Nanobody against Xaa-Pro dipeptidase: working through interface mutations step by step

The target is Xaa-Pro dipeptidase from Xanthomonadales, an enzyme that cuts dipeptides ending in proline; the chain used here may be only one domain of it. The binder is a nanobody of 125 residues. Both chains are numbered sequentially from their first residue, so the nanobody numbers won't match the usual antibody schemes.

Target sequence: MPGGGQDASELPYGNIVALNEHAAVLHYTELGRKAPQPLRSFLIDAGASAHGYASDITRTYAAHGHDEFAAMIEAVDAAQQQMCAAVRAGFDYKHLHIDAHLSLMGVLKDFGVITVSPQTALETGVSAAFFPHGIGHLIGLQVHDVAGFAAGEHGGRVERPAGHPYLRMTRALEPGMVVTIEPGLYFIDMLLDEVKAAGHGDSINWDRVDFFRPYGGIRIEDEVLCTEGEADNLTRPEFAAANG
Starting nanobody: QVQLVESGGGSVQAGGSLRLSCAASGSTYLIFAMGWFRQAPGKEREGVAALIRIARETYYANSVKGRFTVSLDNAKNTVYLQMNSLKPEDTALYYCAATRFPSRNRLNEDKYDYWGQGTQVTVSA

Predicted complex (target, then binder):
Amino acid sequence: MPGGGQDASELPYGNIVALNEHAAVLHYTELGRKAPQPLRSFLIDAGASAHGYASDITRTYAAHGHDEFAAMIEAVDAAQQQMCAAVRAGFDYKHLHIDAHLSLMGVLKDFGVITVSPQTALETGVSAAFFPHGIGHLIGLQVHDVAGFAAGEHGGRVERPAGHPYLRMTRALEPGMVVTIEPGLYFIDMLLDEVKAAGHGDSINWDRVDFFRPYGGIRIEDEVLCTEGEADNLTRPEFAAANG
Amino acid sequence: QVQLVESGGGSVQAGGSLRLSCAASGSTYLIFAMGWFRQAPGKEREGVAALIRIARETYYANSVKGRFTVSLDNAKNTVYLQMNSLKPEDTALYYCAATRFPSRNRLNEDKYDYWGQGTQVTVSA
């Protein structure tokens, strides 16, 4: 579903646009000046101004005629919506990340890319080769911003030292926290070569990897507000409203 | 597609226990929640217990609170219903069900997309 109703001049930062195999480059920002390649896939990572602060939105699209990749995007989108809807106060963010690996490996198994169970792919590190980043990160604490304290863990004197943000994201979620939920699947040659070198090449159906490699990858990202009850997806309703 | 297979039904004396299992297979990453429903002879099917897969939240009908526990074995994609202190009125055909869509914290069968064939539980006085 496209993110209509915005133009580039209103975004808080430059967009990331990756075509075809370049969607496997996590922060691709180069623009080509050569004749266009046959278009197979399109990944855009853009900010939206709908929430009074810069927000991250990522969507992935298949070009017309690429039905199997389009179906994989739909499966990742469905899994991503489940992850968003599961955000709750008291929820252990580490479990959300683990469940994301299992869900994404379920997609790959359904499409014939892996030959082992999702649990085995997680345990052996195969899942990390296809999903090599965290499920998301904390953006801010709405309640604390109103009270005049430093904005959550990222405000002034309460900012935490640089390091592994995901270690801090392993604590339970609290009402007022805004987190990104950004599962992705990527066909990255260096990471897949590492799977072979580690002795796990038989866990992967390489003919299927070859089929999907020209598409690069998939990422879908929403911002979600943790509440005392059901999560409030701050991104998804804006797409639905723009579409009609 | 998602397939659900129940097991663990049987006959037991009042006050006894049974544990039902529901193994999910297929595209299980589509599952938002799994639930147990039951239908006694001559009655409408009713919700018993439910579990939201990722959030791990559980819900129970008032008639079974404190006696039944639903749980998930994430590695096996299997949900269990531990039924303790069984009563003759718990006698029913028990169905496992799953829904793909985010839904309310209700035991509303209309929201469930996939269903097992059912397993019989009989509790004798």

Every structure and every outcome below is computed; nobody has measured binding for any of these designs.

In the starting model, the nanobody sits mostly on helical surface of the target, with nearby loops at the edge. From CDR1, Y29 packs against target A75, S103, G106, V107 and D110 and hydrogen-bonds to D110, which S27 also reaches. F32 packs on target Q82 and A85, and the backbone of L30 hydrogen-bonds to Q82. In CDR2, I54 packs on target Q82, M83, A86 and D99, A55 rests on A86, R56 forms a salt bridge with D99, and E57 forms one with R88. CDR3 adds a backbone hydrogen bond from R100 to Q82. Two framework residues help: N74 hydrogen-bonds to D99, and the binder's A75 packs on Q119. Each step below changes the best design so far, which I'll call the template.

The first step is S103I, in CDR3 of the binder (not to be confused with the target's own S103). The serine has no steady contact with the target. Relative to the template, S103I is predicted to strongly disfavor complex formation, so the template stays as it is. The model gives no reliable placement for the isoleucine. The contacts don't explain the size of the drop; swapping a small polar side chain for a larger greasy one may disturb the loop itself.

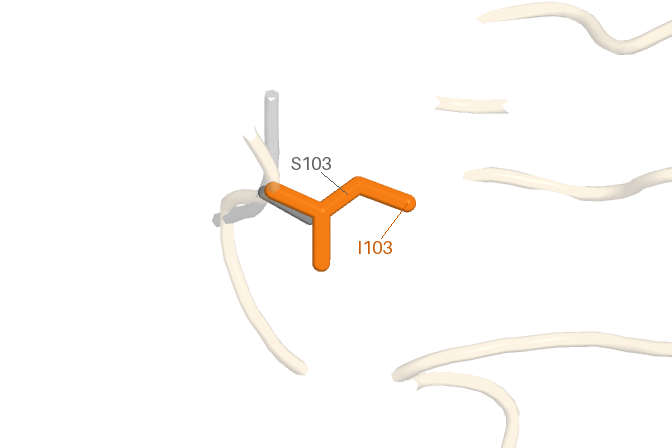
Close-up of S103I laid onto the earlier design's pose, old side chain gray and new one orange, with no target residue (blue) close enough to be drawn. The close-ups each come from a single predicted structure, whose polar contacts are dashed; only those that persist from model to model count as bonds in the text.

Next is F32Y in CDR1. The phenylalanine packs on target Q82 and A85, and tyrosine keeps the aromatic ring while adding a hydroxyl. The F32Y variant's predicted affinity probably sinks below the template's, and the template is kept. Its pose is too uncertain to read contacts from. With such a small chemical change, the old contacts don't say why it loses.

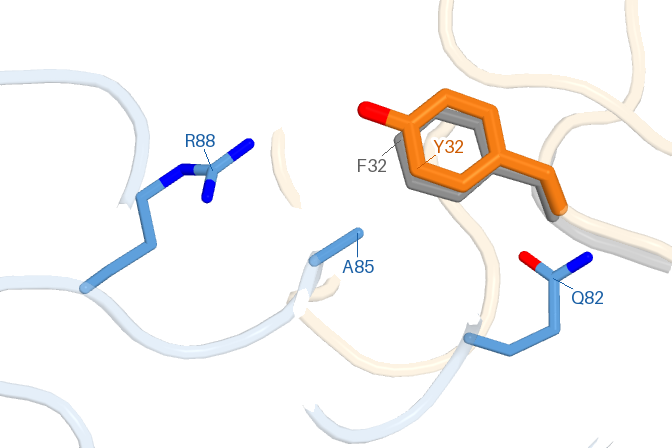
Close-up of F32Y, with target residues Q82, A85 and R88 drawn.

The same position is then cut back with F32G, which replaces the ring over target Q82 and A85 with no side chain at all. F32G is likely, relative to the template, to be highly detrimental to binding the target, as predicted. The template doesn't change. No trustworthy interface comes out of the model, and the likely reason is simple: glycine has nothing to pack with.

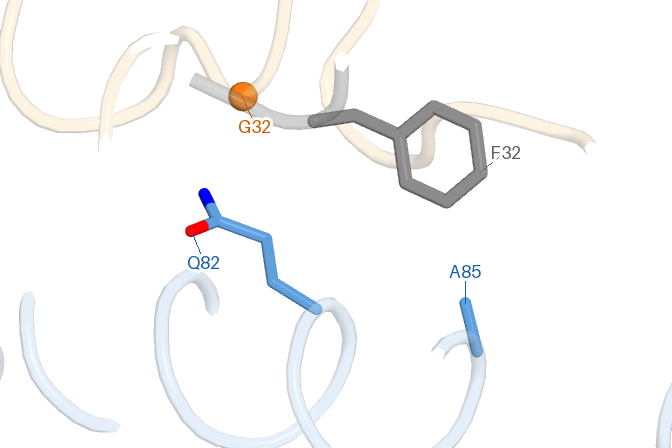
Close-up of F32G, with target residues Q82 and A85 drawn.

Now three mutations together: Y29L+F32W+P102R. Y29 has its broad packing and its hydrogen bond to target D110, F32 has Q82 and A85, and P102 in CDR3 only grazes A85. Computed against the template, the outcome is strongly negative for binding, and the template carries on. None of the three new side chains is placed with confidence. Leucine can't replace tyrosine's hydrogen bond, which may contribute, but the bundle doesn't show which change does the harm.

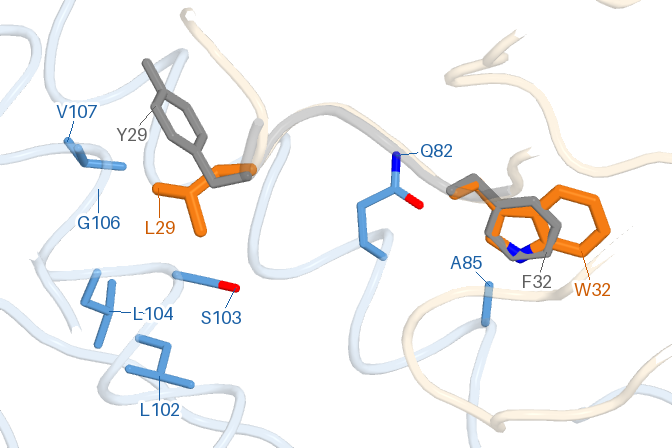
Close-up of Y29L and F32W laid onto the earlier design's pose, with target residues Q82, A85, L102, S103, L104, G106 and V107 drawn.

The next step is I54N+A55I+P102F. I54 packs on target Q82, M83, A86 and D99, its neighbor A55 sits on A86, and P102 still has only its slight touch on A85. Relative to the template, this combination is predicted to disfavor complex formation by a wide margin, so it is dropped. The new contacts can't be read reliably. One plausible factor is polar asparagine taking over a greasy packing spot, though the other two changes could matter as much.

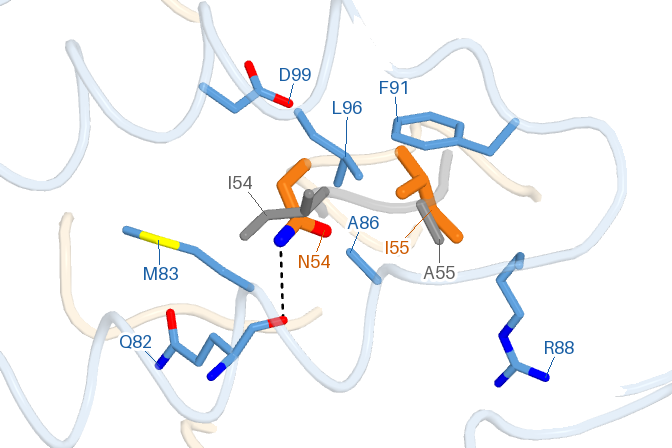
Close-up of I54N and A55I, with target residues Q82, M83, A86, R88, F91, L96 and D99 drawn.

R53Y is a single change in CDR2. The arginine makes only light contact with target Q82 and S103. The R53Y variant's predicted affinity probably falls far below the template's, which remains in place. The tyrosine gets no dependable position in the model. Losing a positive charge and gaining an aromatic ring is a big change in character, but the few contacts here don't account for so large a drop.

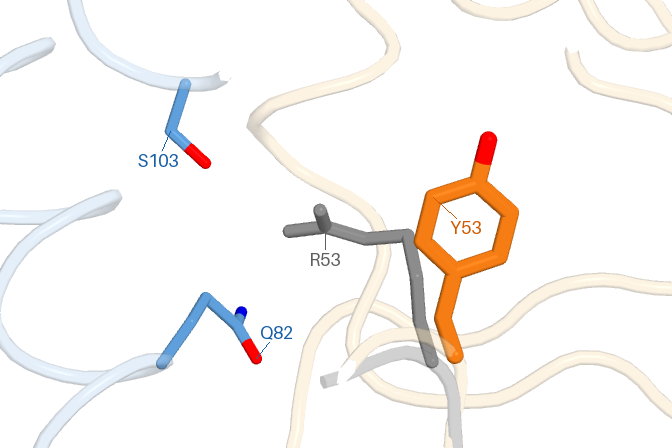
Close-up of R53Y laid onto the earlier design's pose, with target residues Q82 and S103 drawn.

Then comes Y29M+R104Y+N105W. Y29 is the CDR1 tyrosine packed around target D110 and bonded to it. In CDR3, R104 just brushes target E230, and N105 has no steady contact. This set is likely, relative to the template, to be severely detrimental to binding the target, going by the prediction. The template holds. The model doesn't settle on a credible arrangement for the new residues. Methionine can pack but lacks tyrosine's ring and hydroxyl, which may be part of the cost; the two CDR3 changes can't be separated from it.

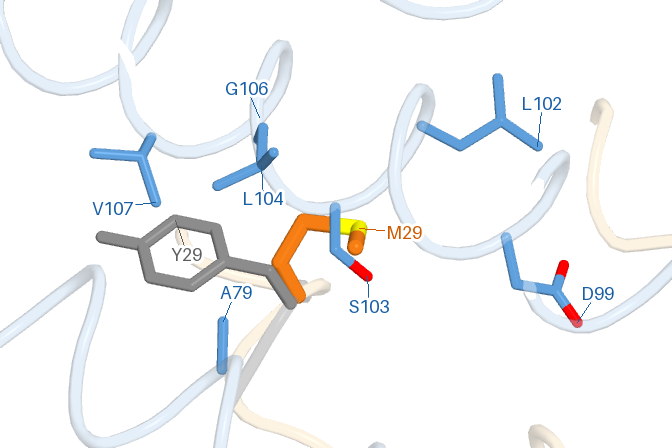
Close-up of Y29M laid onto the earlier design's pose, with target residues A79, D99, L102, S103, L104, G106 and V107 drawn.

I54L goes back to CDR2 alone. The isoleucine packs on target Q82, M83, A86 and D99, and leucine is the same size and just as greasy, only branched differently. Computed against the template, the outcome is positive for binding, so I54L is carried forward and L54 is now part of the template. L54 keeps Q82, M83 and D99 but loses A86, while Y29 gains packing on target A79. The likely reason is that leucine preserves the hydrophobic contact in a shape that suits this surface slightly differently.

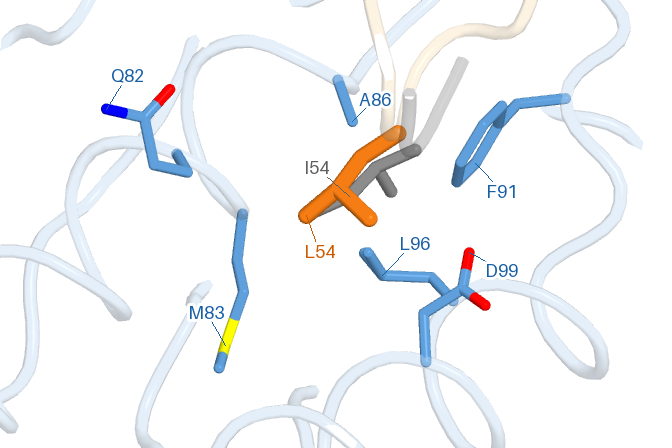
Close-up of I54L, with target residues Q82, M83, A86, F91, L96 and D99 drawn.

On this new template, the next step is L54G+A55I+R56G. L54 packs as just described, A55 now touches target R88 as well as A86, and R56 holds its salt bridge with D99. Relative to the template, the triple change is predicted to disfavor complex formation heavily, and it isn't kept. No firm contacts can be assigned to the new residues. The two glycines would remove a greasy side chain and a charged one that pairs with D99, a reasonable explanation, though A55I may add to it.

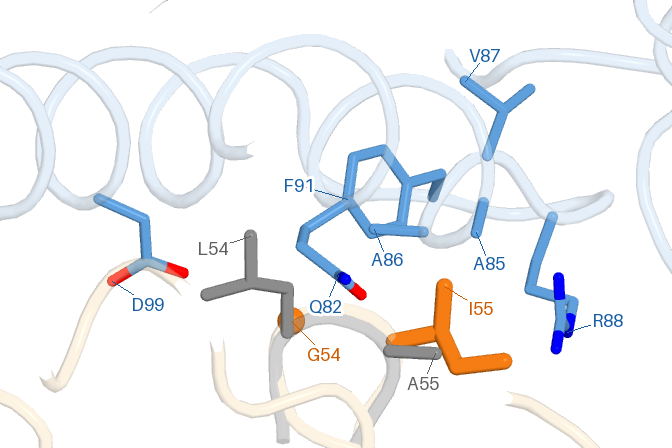
Close-up of L54G and A55I laid onto the earlier design's pose, with target residues Q82, A85, A86, V87, R88, F91 and D99 drawn.

Y29I tests the CDR1 tyrosine by itself. In the template it packs on target A75, A79, S103, G106, V107 and D110 and hydrogen-bonds to D110. The Y29I variant's predicted affinity probably drops far below the template's, and the template stays. The isoleucine's contacts remain unresolved. It is greasy enough to pack, but it is smaller, has no ring and can't make the hydrogen bond, which probably explains the loss.

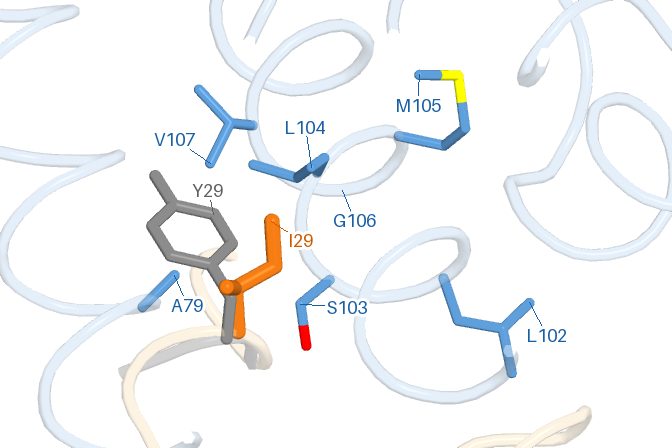
Close-up of Y29I laid onto the earlier design's pose, with target residues A79, L102, S103, L104, M105, G106 and V107 drawn.

A55P is another single change in CDR2, where the small alanine packs on target A86 and R88. A55P is likely, relative to the template, to be strongly detrimental to binding, as modelled. The template is unchanged. The proline doesn't get a convincing placement. It is bulkier than alanine, and there may be little room for that beside A86.

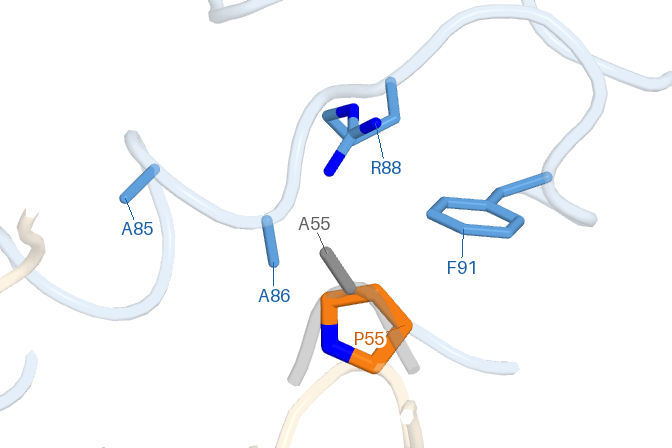
Close-up of A55P, with target residues A85, A86, R88 and F91 drawn.

The next step combines R53P+L54E+R106Y. R53 has its faint touch on target Q82 and S103, L54 packs on Q82, M83 and D99, and R106 in CDR3 now forms a salt bridge with E230. Computed against the template, the outcome is strongly negative for binding, so the template survives. Nothing certain can be said about the new contacts. L54E would put a negative charge near target D99, also negative, and R106Y gives up the charge that pairs with E230; either could hurt, and the bundle doesn't tell them apart.

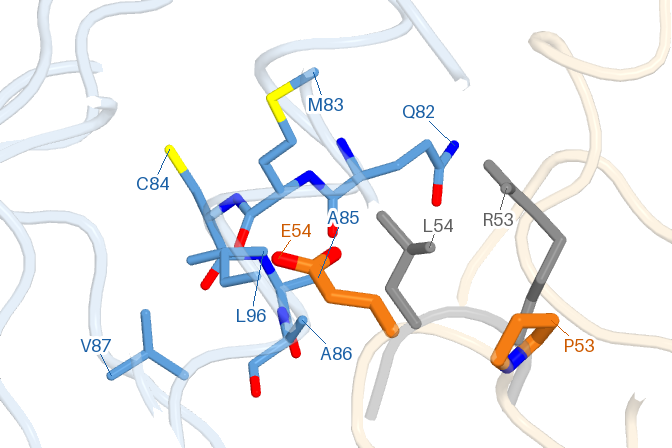
Close-up of L54E and R53P laid onto the earlier design's pose, with target residues Q82, M83, C84, A85, A86, V87 and L96 drawn.

F32Y returns, this time in F32Y+P102I+N105G. F32 packs on target Q82 and A85, while P102 and N105 have no steady contact in this template. Relative to the template, the combination is predicted to favor complex formation, and all three mutations are carried forward. Y32 keeps the contacts with Q82 and A85, I102 newly packs on Q81 and A85, and G105 still touches nothing steadily. The added greasy contact from I102 is a likely contributor, but no variant isolates it.

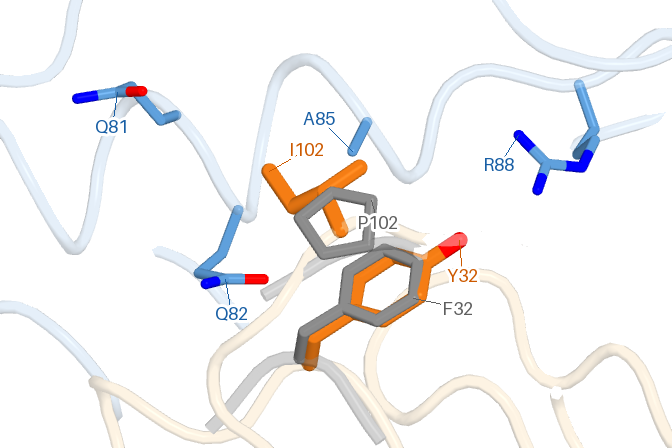
Close-up of F32Y and P102I, with target residues Q81, Q82, A85 and R88 drawn.

A55P is then repeated on the updated template, where A55 again packs on target A86 and R88. The A55P variant's predicted affinity probably sinks far below the template's, so alanine stays. Once more the model offers no solid pose for the proline. The same inference applies: a larger residue seems poorly suited to this spot, whatever the changes in CDR1 and CDR3.

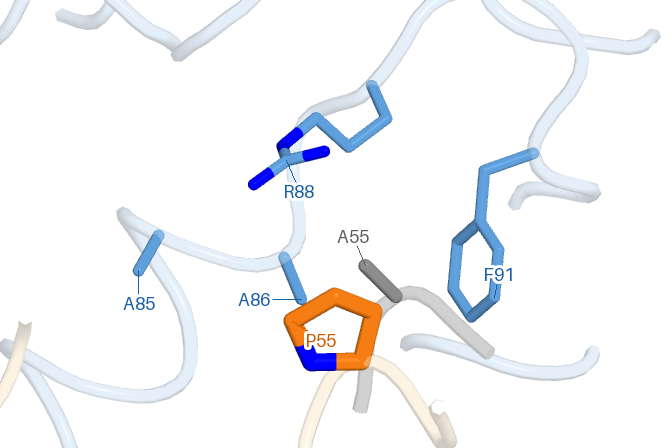
Close-up of A55P on the updated template, with target residues A85, A86, R88 and F91 drawn.

The overall best is therefore the start plus F32Y, I54L, P102I and N105G, and it is predicted to be far better than the start.

Final nanobody: QVQLVESGGGSVQAGGSLRLSCAASGSTYLIYAMGWFRQAPGKEREGVAALIRLARETYYANSVKGRFTVSLDNAKNTVYLQMNSLKPEDTALYYCAATRFISRGRLNEDKYDYWGQGTQVTVSA

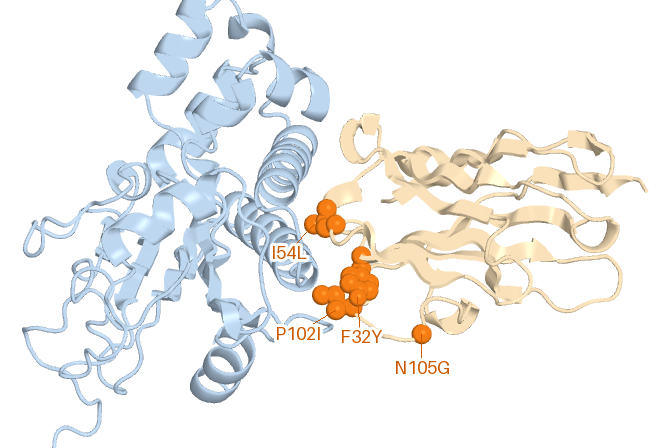
The whole final complex, target pale blue and binder pale orange, with the side chains that differ from the start as orange spheres.

So what does this target want from a binder? The predictions favor a tyrosine at 29, packing on the helical surface and hydrogen-bonding to target D110; isoleucine fails there alone, and leucine and methionine fail in combinations. Position 32 favors an aromatic ring over Q82 and A85. Glycine does badly, while tyrosine loses alone on the early template and wins alongside other changes, so its own value is open. Position 54 favors a greasy side chain, with leucine ahead of isoleucine; asparagine, glycine and glutamate appear only in failed combinations. Keep 55 small: proline fails twice, and isoleucine does no better in mixed sets. Charges should complement the target: R56 faces D99, E57 faces R88, and R104 and R106 both pair with E230 in the final model, although R106 also sits near the like-charged R88. At 102, isoleucine looks useful but isn't proven separately. Finally, be careful with S103 and R53 in the binder, since changing either is predicted to cost a lot even though their contacts are weak or absent.